Side-chain preferences of a minibinder against a Pseudomonas DUF985 protein

A surface that mixes aromatic rings with acidic and basic side chains asks a binder to cover nonpolar area while accommodating nearby charges of both signs. The site on the Pseudomonas DUF985 domain-containing protein poses this problem, here for a helical minibinder of 67 residues. All structures and binding outcomes are computed, not measured in the laboratory.

Target sequence: MHPRARQLIERLGLDAHPEGGFYRRLFVASQRDAQGRAASSAILFLLPGGVVSRWHQVDADELWHFHEGDPLQLLIADAPGSPRCELLGPVEGEQLPQRAVPAHAWQAARSTGAYTLVGCSVAPEFQFAGFRLLADDQHAQAQWPQLVGEYPELL

Starting binder: GVDPDVDKLTEIDVIDAGMNLMFGLRRVEDGSPEDAKKARARMAEIKAKLSKKELKRVKAYMKKNLQ

A model of the two together, with the target as the first chain:
Amino acid sequence: MHPRARQLIERLGLDAHPEGGFYRRLFVASQRDAQGRAASSAILFLLPGGVVSRWHQVDADELWHFHEGDPLQLLIADAPGSPRCELLGPVEGEQLPQRAVPAHAWQAARSTGAYTLVGCSVAPEFQFAGFRLLADDQHAQAQWPQLVGEYPELL
Amino acid sequence: GVDPDVDKLTEIDVIDAGMNLMFGLRRVEDGSPEDAKKARARMAEIKAKLSKKELKRVKAYMKKNLQ
Repeated sequence: MHPRARQLIERLGLDAHPEGGFYRRLFVASQRDAQGRAASSAILFLLPGGVVSRWHQVDADELWHFHEGDPLQLLIADAPGSPRCELLGPVEGEQLPQRAVPAHAWQAARSTGAYTLVGCSVAPEFQFAGFRLLADDQHAQAQWPQLVGEYPELL
Repeated sequence: GVDPDVDKLTEIDVIDAGMNLMFGLRRVEDGSPEDAKKARARMAEIKAKLSKKELKRVKAYMKKNLQ
């Protein structure tokens, strides 16, 4: 693991995420819906080189914000077929510092280099019941064969 | 270890600890034997850092949100 990534994990108090990588939740909105779900929540998220964010689905819209390190490859599947790839990083080439993933889309990510530190915000707030790994859902694996077949390293 | 009556957790810290333990339980139930072993070790590590009072708060969060 790159020394800066190790320093960030320790200094920011990041914990292992079930999808992969390391995170810490810094924000939960004060406004809530009728069922008590907060309007949004946000984390810091770190992906060291060689560590992937595995295919996962969230029941909320998600914004990824680039903060530090090498650009990130963000893979998104919200329609049948092969997933699209979007680069998250400083403004240069095809990179944008902010990318969106629609609710219920399958998503995965990996750093293109030594590490990437991002912010991930969701609206409404992240909930345990609304999160699913593709690896744990055989029905979803059958529905999304390109994710399993073309990207087995992300499962 | 940890003083059983200390409580240094913010509301967000309780959420994060609770989510990590709930994800660990899911990995133990649904994951490979290797994943389950790693999840149990991680869960024990998380619990070892918490006082009795803190763990009680985290478990209360889990009870409300496990479903």

Each trial modifies the reference, meaning the best design so far, and is compared with it.

Trial 1 combines R27N in helix 1 with R42N in helix 2, and the modelled complex seems more loosely bound. In the reference, binder R27 forms a salt bridge with target D136, and binder R42 with target D15. The variant has no reliable pose. Losing these charge pairs may explain the decline, but the mutations' effects cannot be separated.

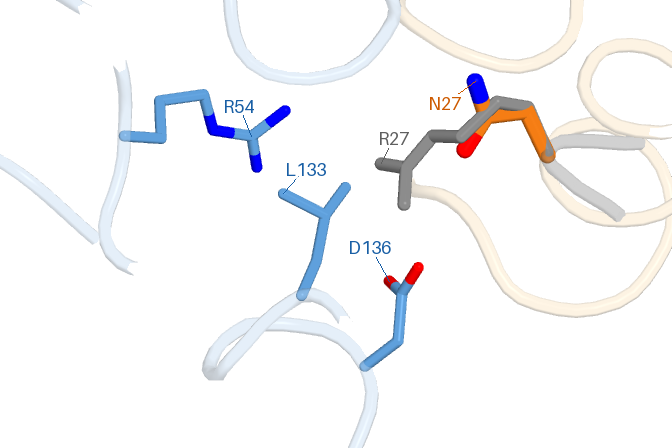
R27N is overlaid on the reference pose near target R54, L133 and D136, with the old side chain gray, the new one orange and target residues blue. In every panel, a dashed line is a polar contact in that particular model; a bond that most other predictions lack is treated as absent in the text.

With R27Q, the binder is predicted to rank about level with the reference, which is retained. Glutamine only grazes target R54, L133 and D136, giving up the salt bridge but also removing a positive charge beside R54, effects that may cancel. Elsewhere, binder D35 pairs with target R54 while approaching the like-charged D136, and binder D16 loses its hydrogen bond to the target backbone.

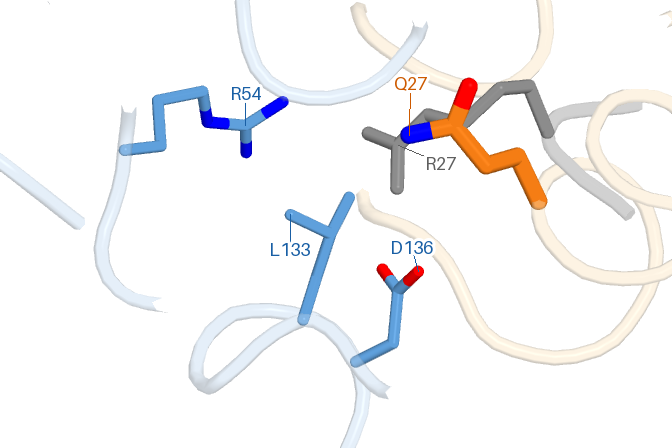
R27Q is shown with target R54, L133 and D136.

The D16Q variant shows poorer predicted binding. Binder D16, in helix 1, forms a salt bridge with target R25 and a hydrogen bond to its backbone. The variant cannot be placed with confidence, but glutamine may be too long to preserve the backbone bond.

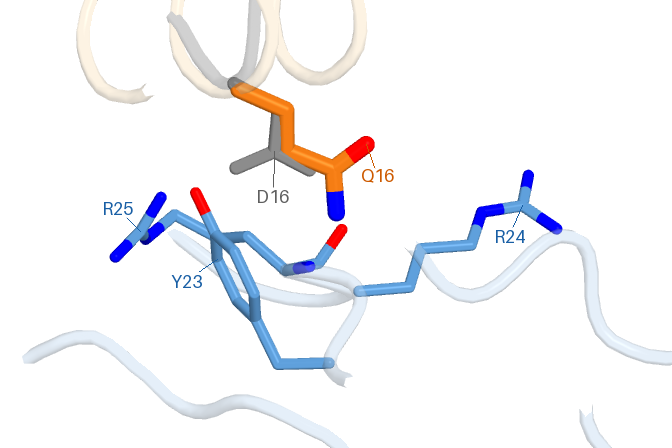
D16Q is overlaid on the reference pose near target Y23, R24 and R25.

Carrying D16N, the binder is expected to bind more readily and becomes the reference. Asparagine keeps the backbone hydrogen bond and packs against target R25 in place of the salt bridge. Binder N20 gains packing and a hydrogen bond with target D15, and binder F23 reaches target H17. Suitable length and hydrogen bonding appear to matter more here than negative charge.

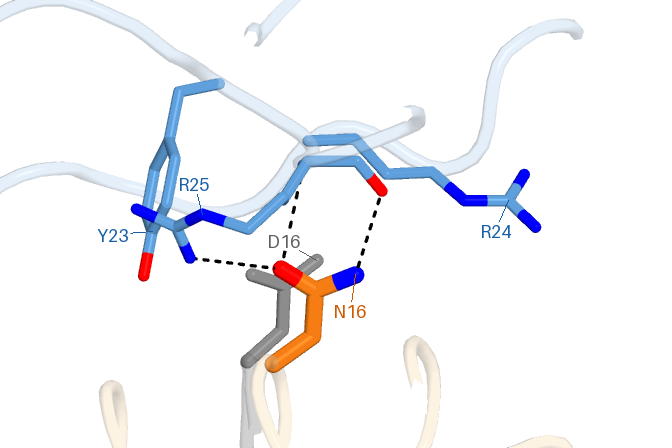
D16N is shown with target Y23, R24 and R25.

Introducing M19Q sharply decreases predicted affinity. Binder M19 extends from helix 1 onto the target loop residues F126 and F128. No dependable pose emerges for glutamine, whose amide has similar reach but is probably costly to remove from water and bury against these rings.

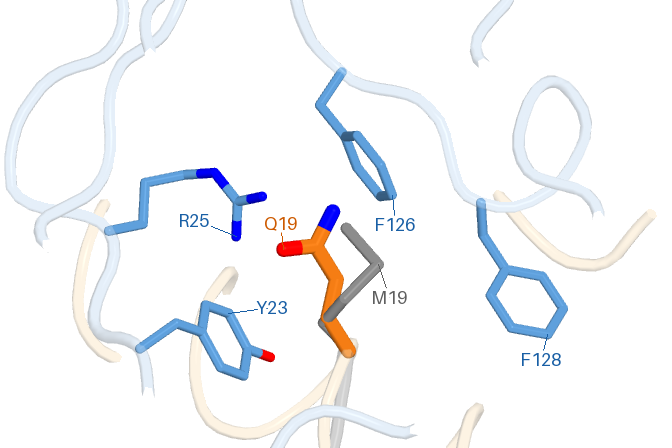
M19Q is overlaid on the reference pose near target R25, F126 and F128.

With F23Y, the modelled interaction loses much of its strength. Binder F23, in helix 1, nestles among target H17, P18, F126, F128 and F131. The variant's placement is uncertain, but this largely nonpolar pocket may offer neither room nor a hydrogen-bond partner for the added hydroxyl.

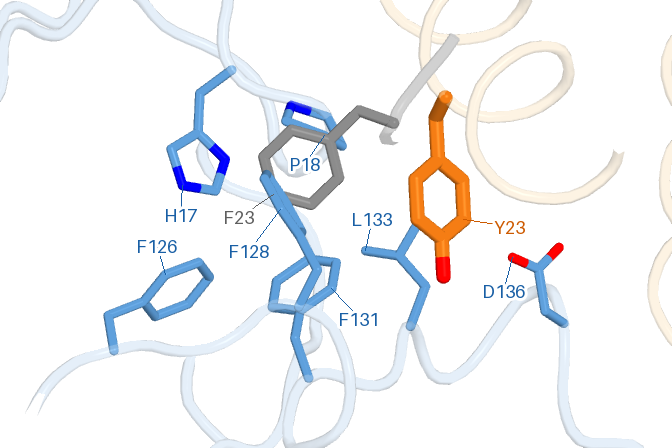
F23Y is shown with target H17, P18, F126, F128 and F131.

With M22A, the computed complex seems far more loosely bound. Binder M22 lies against target F128, a helical turn from binder M19. Alanine is presumably too short to cover that ring, although no trustworthy pose is available to show this.

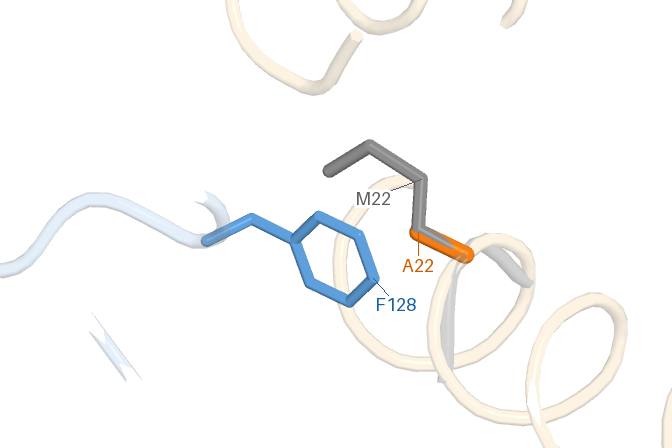
M22A is overlaid on the reference pose beside target F128.

With D30K, the binder ranks above the reference in predicted binding, and the mutation is kept. Binder D30, in helix 1, holds a negative charge near target D136, whereas lysine packs against that residue. Relief of repulsion and a complementary charge plausibly both help, although no salt bridge is seen.

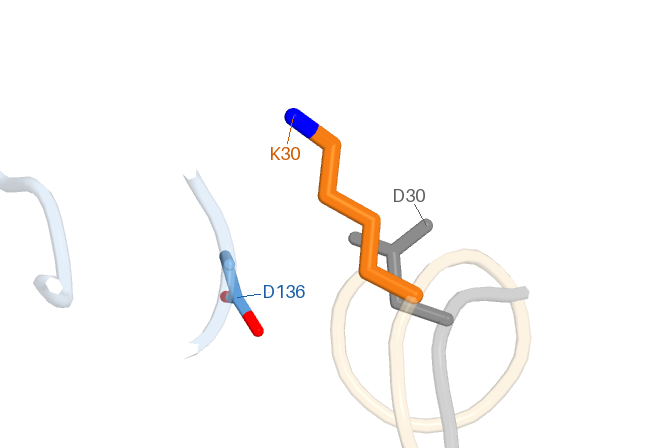
D30K is shown with target D136.

The variant with N20I and K30Y shows much poorer predicted binding. In the reference, binder N20 hydrogen-bonds to target D15 and Y23, and binder K30 touches target D136. An isoleucine side chain cannot make those bonds, and tyrosine lacks lysine's charge. Either could be responsible, and the pose is unresolved.

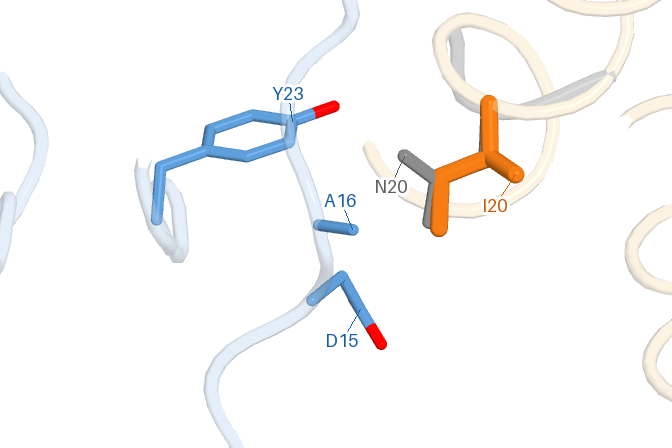
N20I is overlaid on the reference pose near target D15, A16 and Y23.

Carrying K30N, the binder is expected to bind less readily. Asparagine still packs against target D136, so the contacts alone do not explain the decline. Lysine's positive charge may provide a longer-range attraction that a neutral amide lacks.

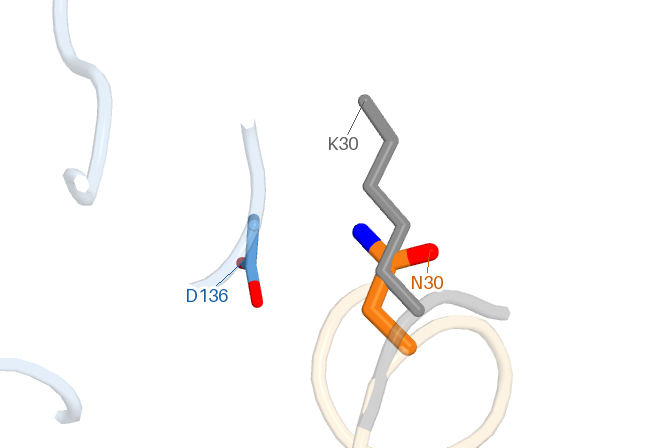
K30N is shown with target D136.

Introducing G18A and R26M into helix 1 increases predicted affinity, and both are carried forward. Binder R26 packs against target F128 and hydrogen-bonds to the backbone of F131, whereas methionine packs against both residues. Binder I15 also gains contact with target R25, and binder F23 with target Y23. Position 18 makes no persistent target contact before or after, though alanine may stabilize the helix. This trial alone cannot apportion the gain.

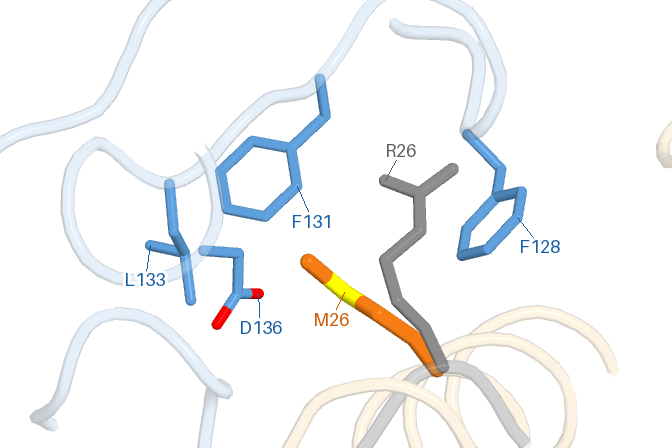
R26M is shown with target F128, F131, L133 and D136.

With the reversion M26R, the modelled interaction loses strength against the reference. Arginine recovers the backbone hydrogen bond to target F131 but no longer packs against that residue. Binder I12 replaces I15 against target R25, and binder F23 loses target Y23. Because binder A18 remains, the comparison isolates a benefit from methionine, probably its nonpolar fit to the phenylalanines.

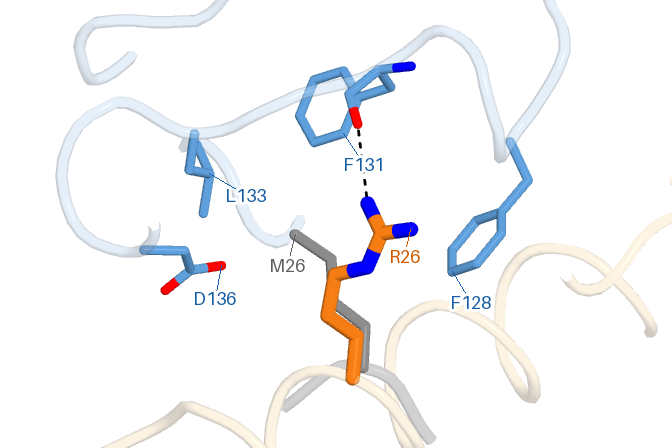
M26R is shown with target F128, F131, L133 and D136.

With I12K and M26Q, the predicted complex seems far more loosely bound. In the reference, binder I12 in helix 1 rests on the target strand residues L26 and F27, while binder M26 covers target F128 and F131. Both mutations bring polar groups to nonpolar contacts, so either or both may be at fault. The variant has no well-defined pose.

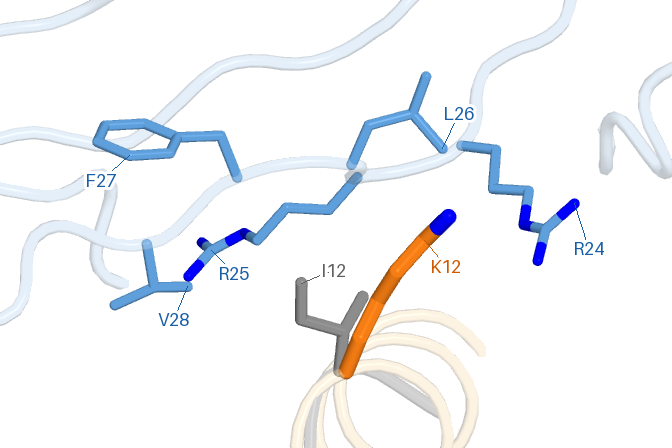
I12K is overlaid on the reference pose near target R25, L26 and F27.

With I12N, the binder is predicted to rank below the reference. Asparagine exchanges the packing against target L26 and F27 for a hydrogen bond to the backbone of target R25, and binder D13 gains a salt bridge with target R24. These polar gains apparently fail to repay the lost hydrophobic contact.

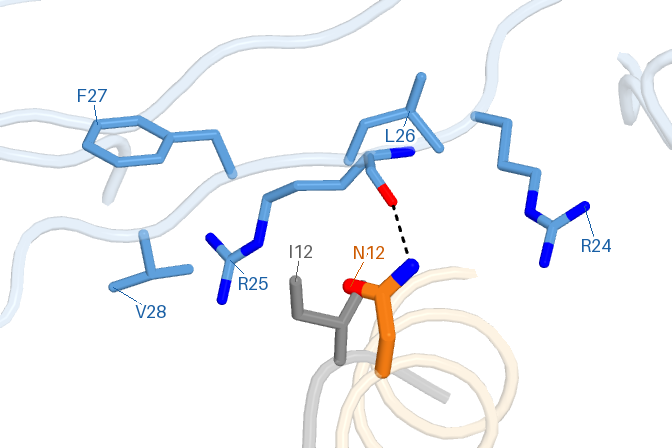
I12N is shown with target R24, R25, L26 and F27.

The F23H variant shows far poorer computed binding. In the reference, binder F23 touches target H17, P18, Y23, F126, F128 and F131. The variant cannot be positioned reliably, but histidine is smaller and more polar. Together with F23Y, this suggests that the pocket needs a nonpolar ring of the proper size.

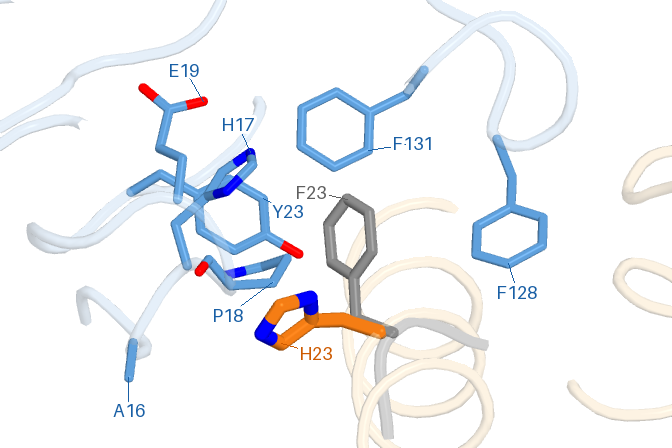
F23H is overlaid on the reference pose near target H17, P18, Y23, F128 and F131.

Carrying M26A, the binder is expected to bind much less readily. Alanine still touches target F128 but no longer reaches F131. As with M26R, binder F23 loses target Y23, and binder I12 replaces I15 against target R25. Methionine's reach may therefore help to seat other parts of the helix.

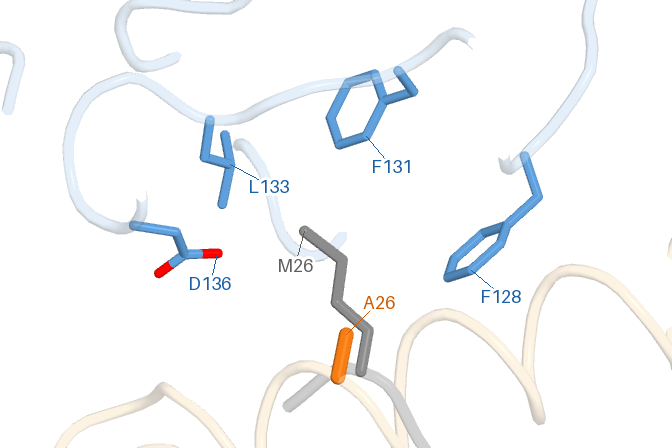
M26A is shown with target F128, F131, L133 and D136.

Introducing M26S greatly decreases predicted affinity. Serine likewise retains target F128 and misses F131, while binder M19 loses target F128 and binder F23 loses target Y23. A small side chain, polar or not, seems unable to fill the space that methionine occupies.

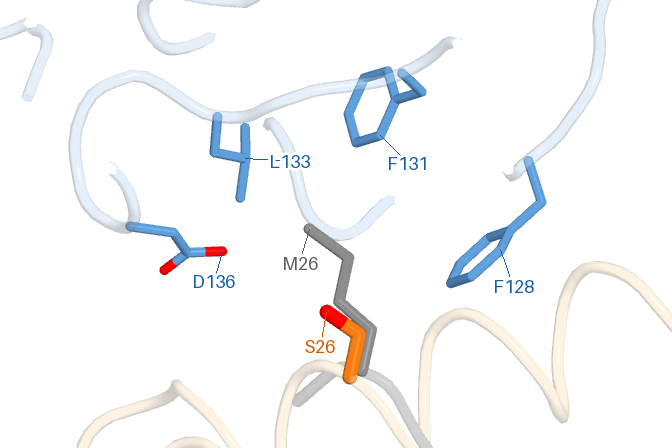
M26S is shown with target F128, F131, L133 and D136.

The modelled interaction of the N16S variant is far weaker than that of the reference. Binder N16 packs against target R25 and hydrogen-bonds to its backbone. No credible pose is obtained, but serine may be too short for this role, much as glutamine may be too long.

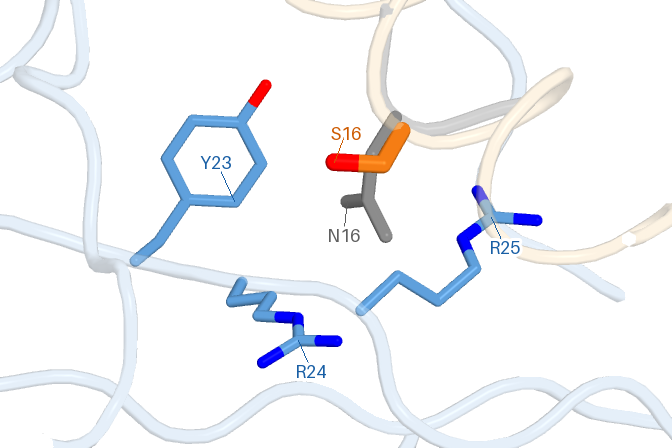
N16S is overlaid on the reference pose near target Y23, R24 and R25.

The best design of the series carries D16N, G18A, R26M and D30K. It ranks far above the start in predicted binding, and its interface is modelled with confidence.

Final binder: GVDPDVDKLTEIDVINAAMNLMFGLMRVEKGSPEDAKKARARMAEIKAKLSKKELKRVKAYMKKNLQ

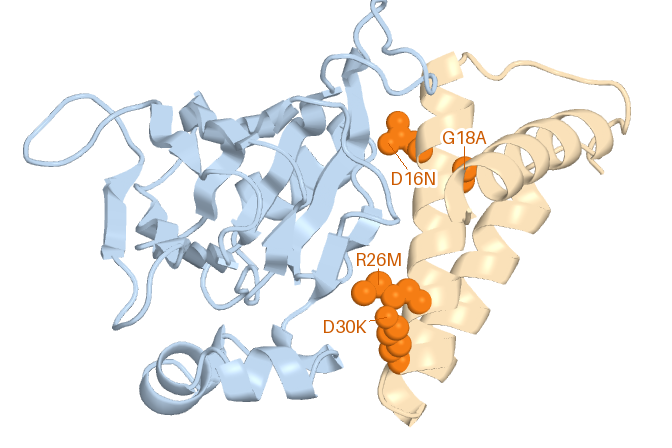
The final complex is shown with the target pale blue, the binder pale orange and the side chains that differ from the start as orange spheres.

The predictions favor a binder whose first helix presents a nonpolar face to target F126, F128 and F131. This face has phenylalanine at binder position 23, surrounded by long hydrophobic side chains, here methionines, at 19, 22 and 26. Binder I12 extends the nonpolar contact to target L26 and F27. Among the polar positions, asparagine is preferred at 16, where it meets the backbone of target R25, and lysine at 30, beside target D136.

Support is weaker for binder N20, which hydrogen-bonds to target D15 and Y23, and binder R42, which pairs with target D15, because neither is varied alone. Binder I15 against target R25 and binder L66 against target F128 are untested, while position 27 tolerates glutamine. On the binder, the predictions disfavor polar substitutions at 12, 19, 23 and 26, small side chains at 22 and 26, a longer or shorter side chain at 16, and a negative charge at 30.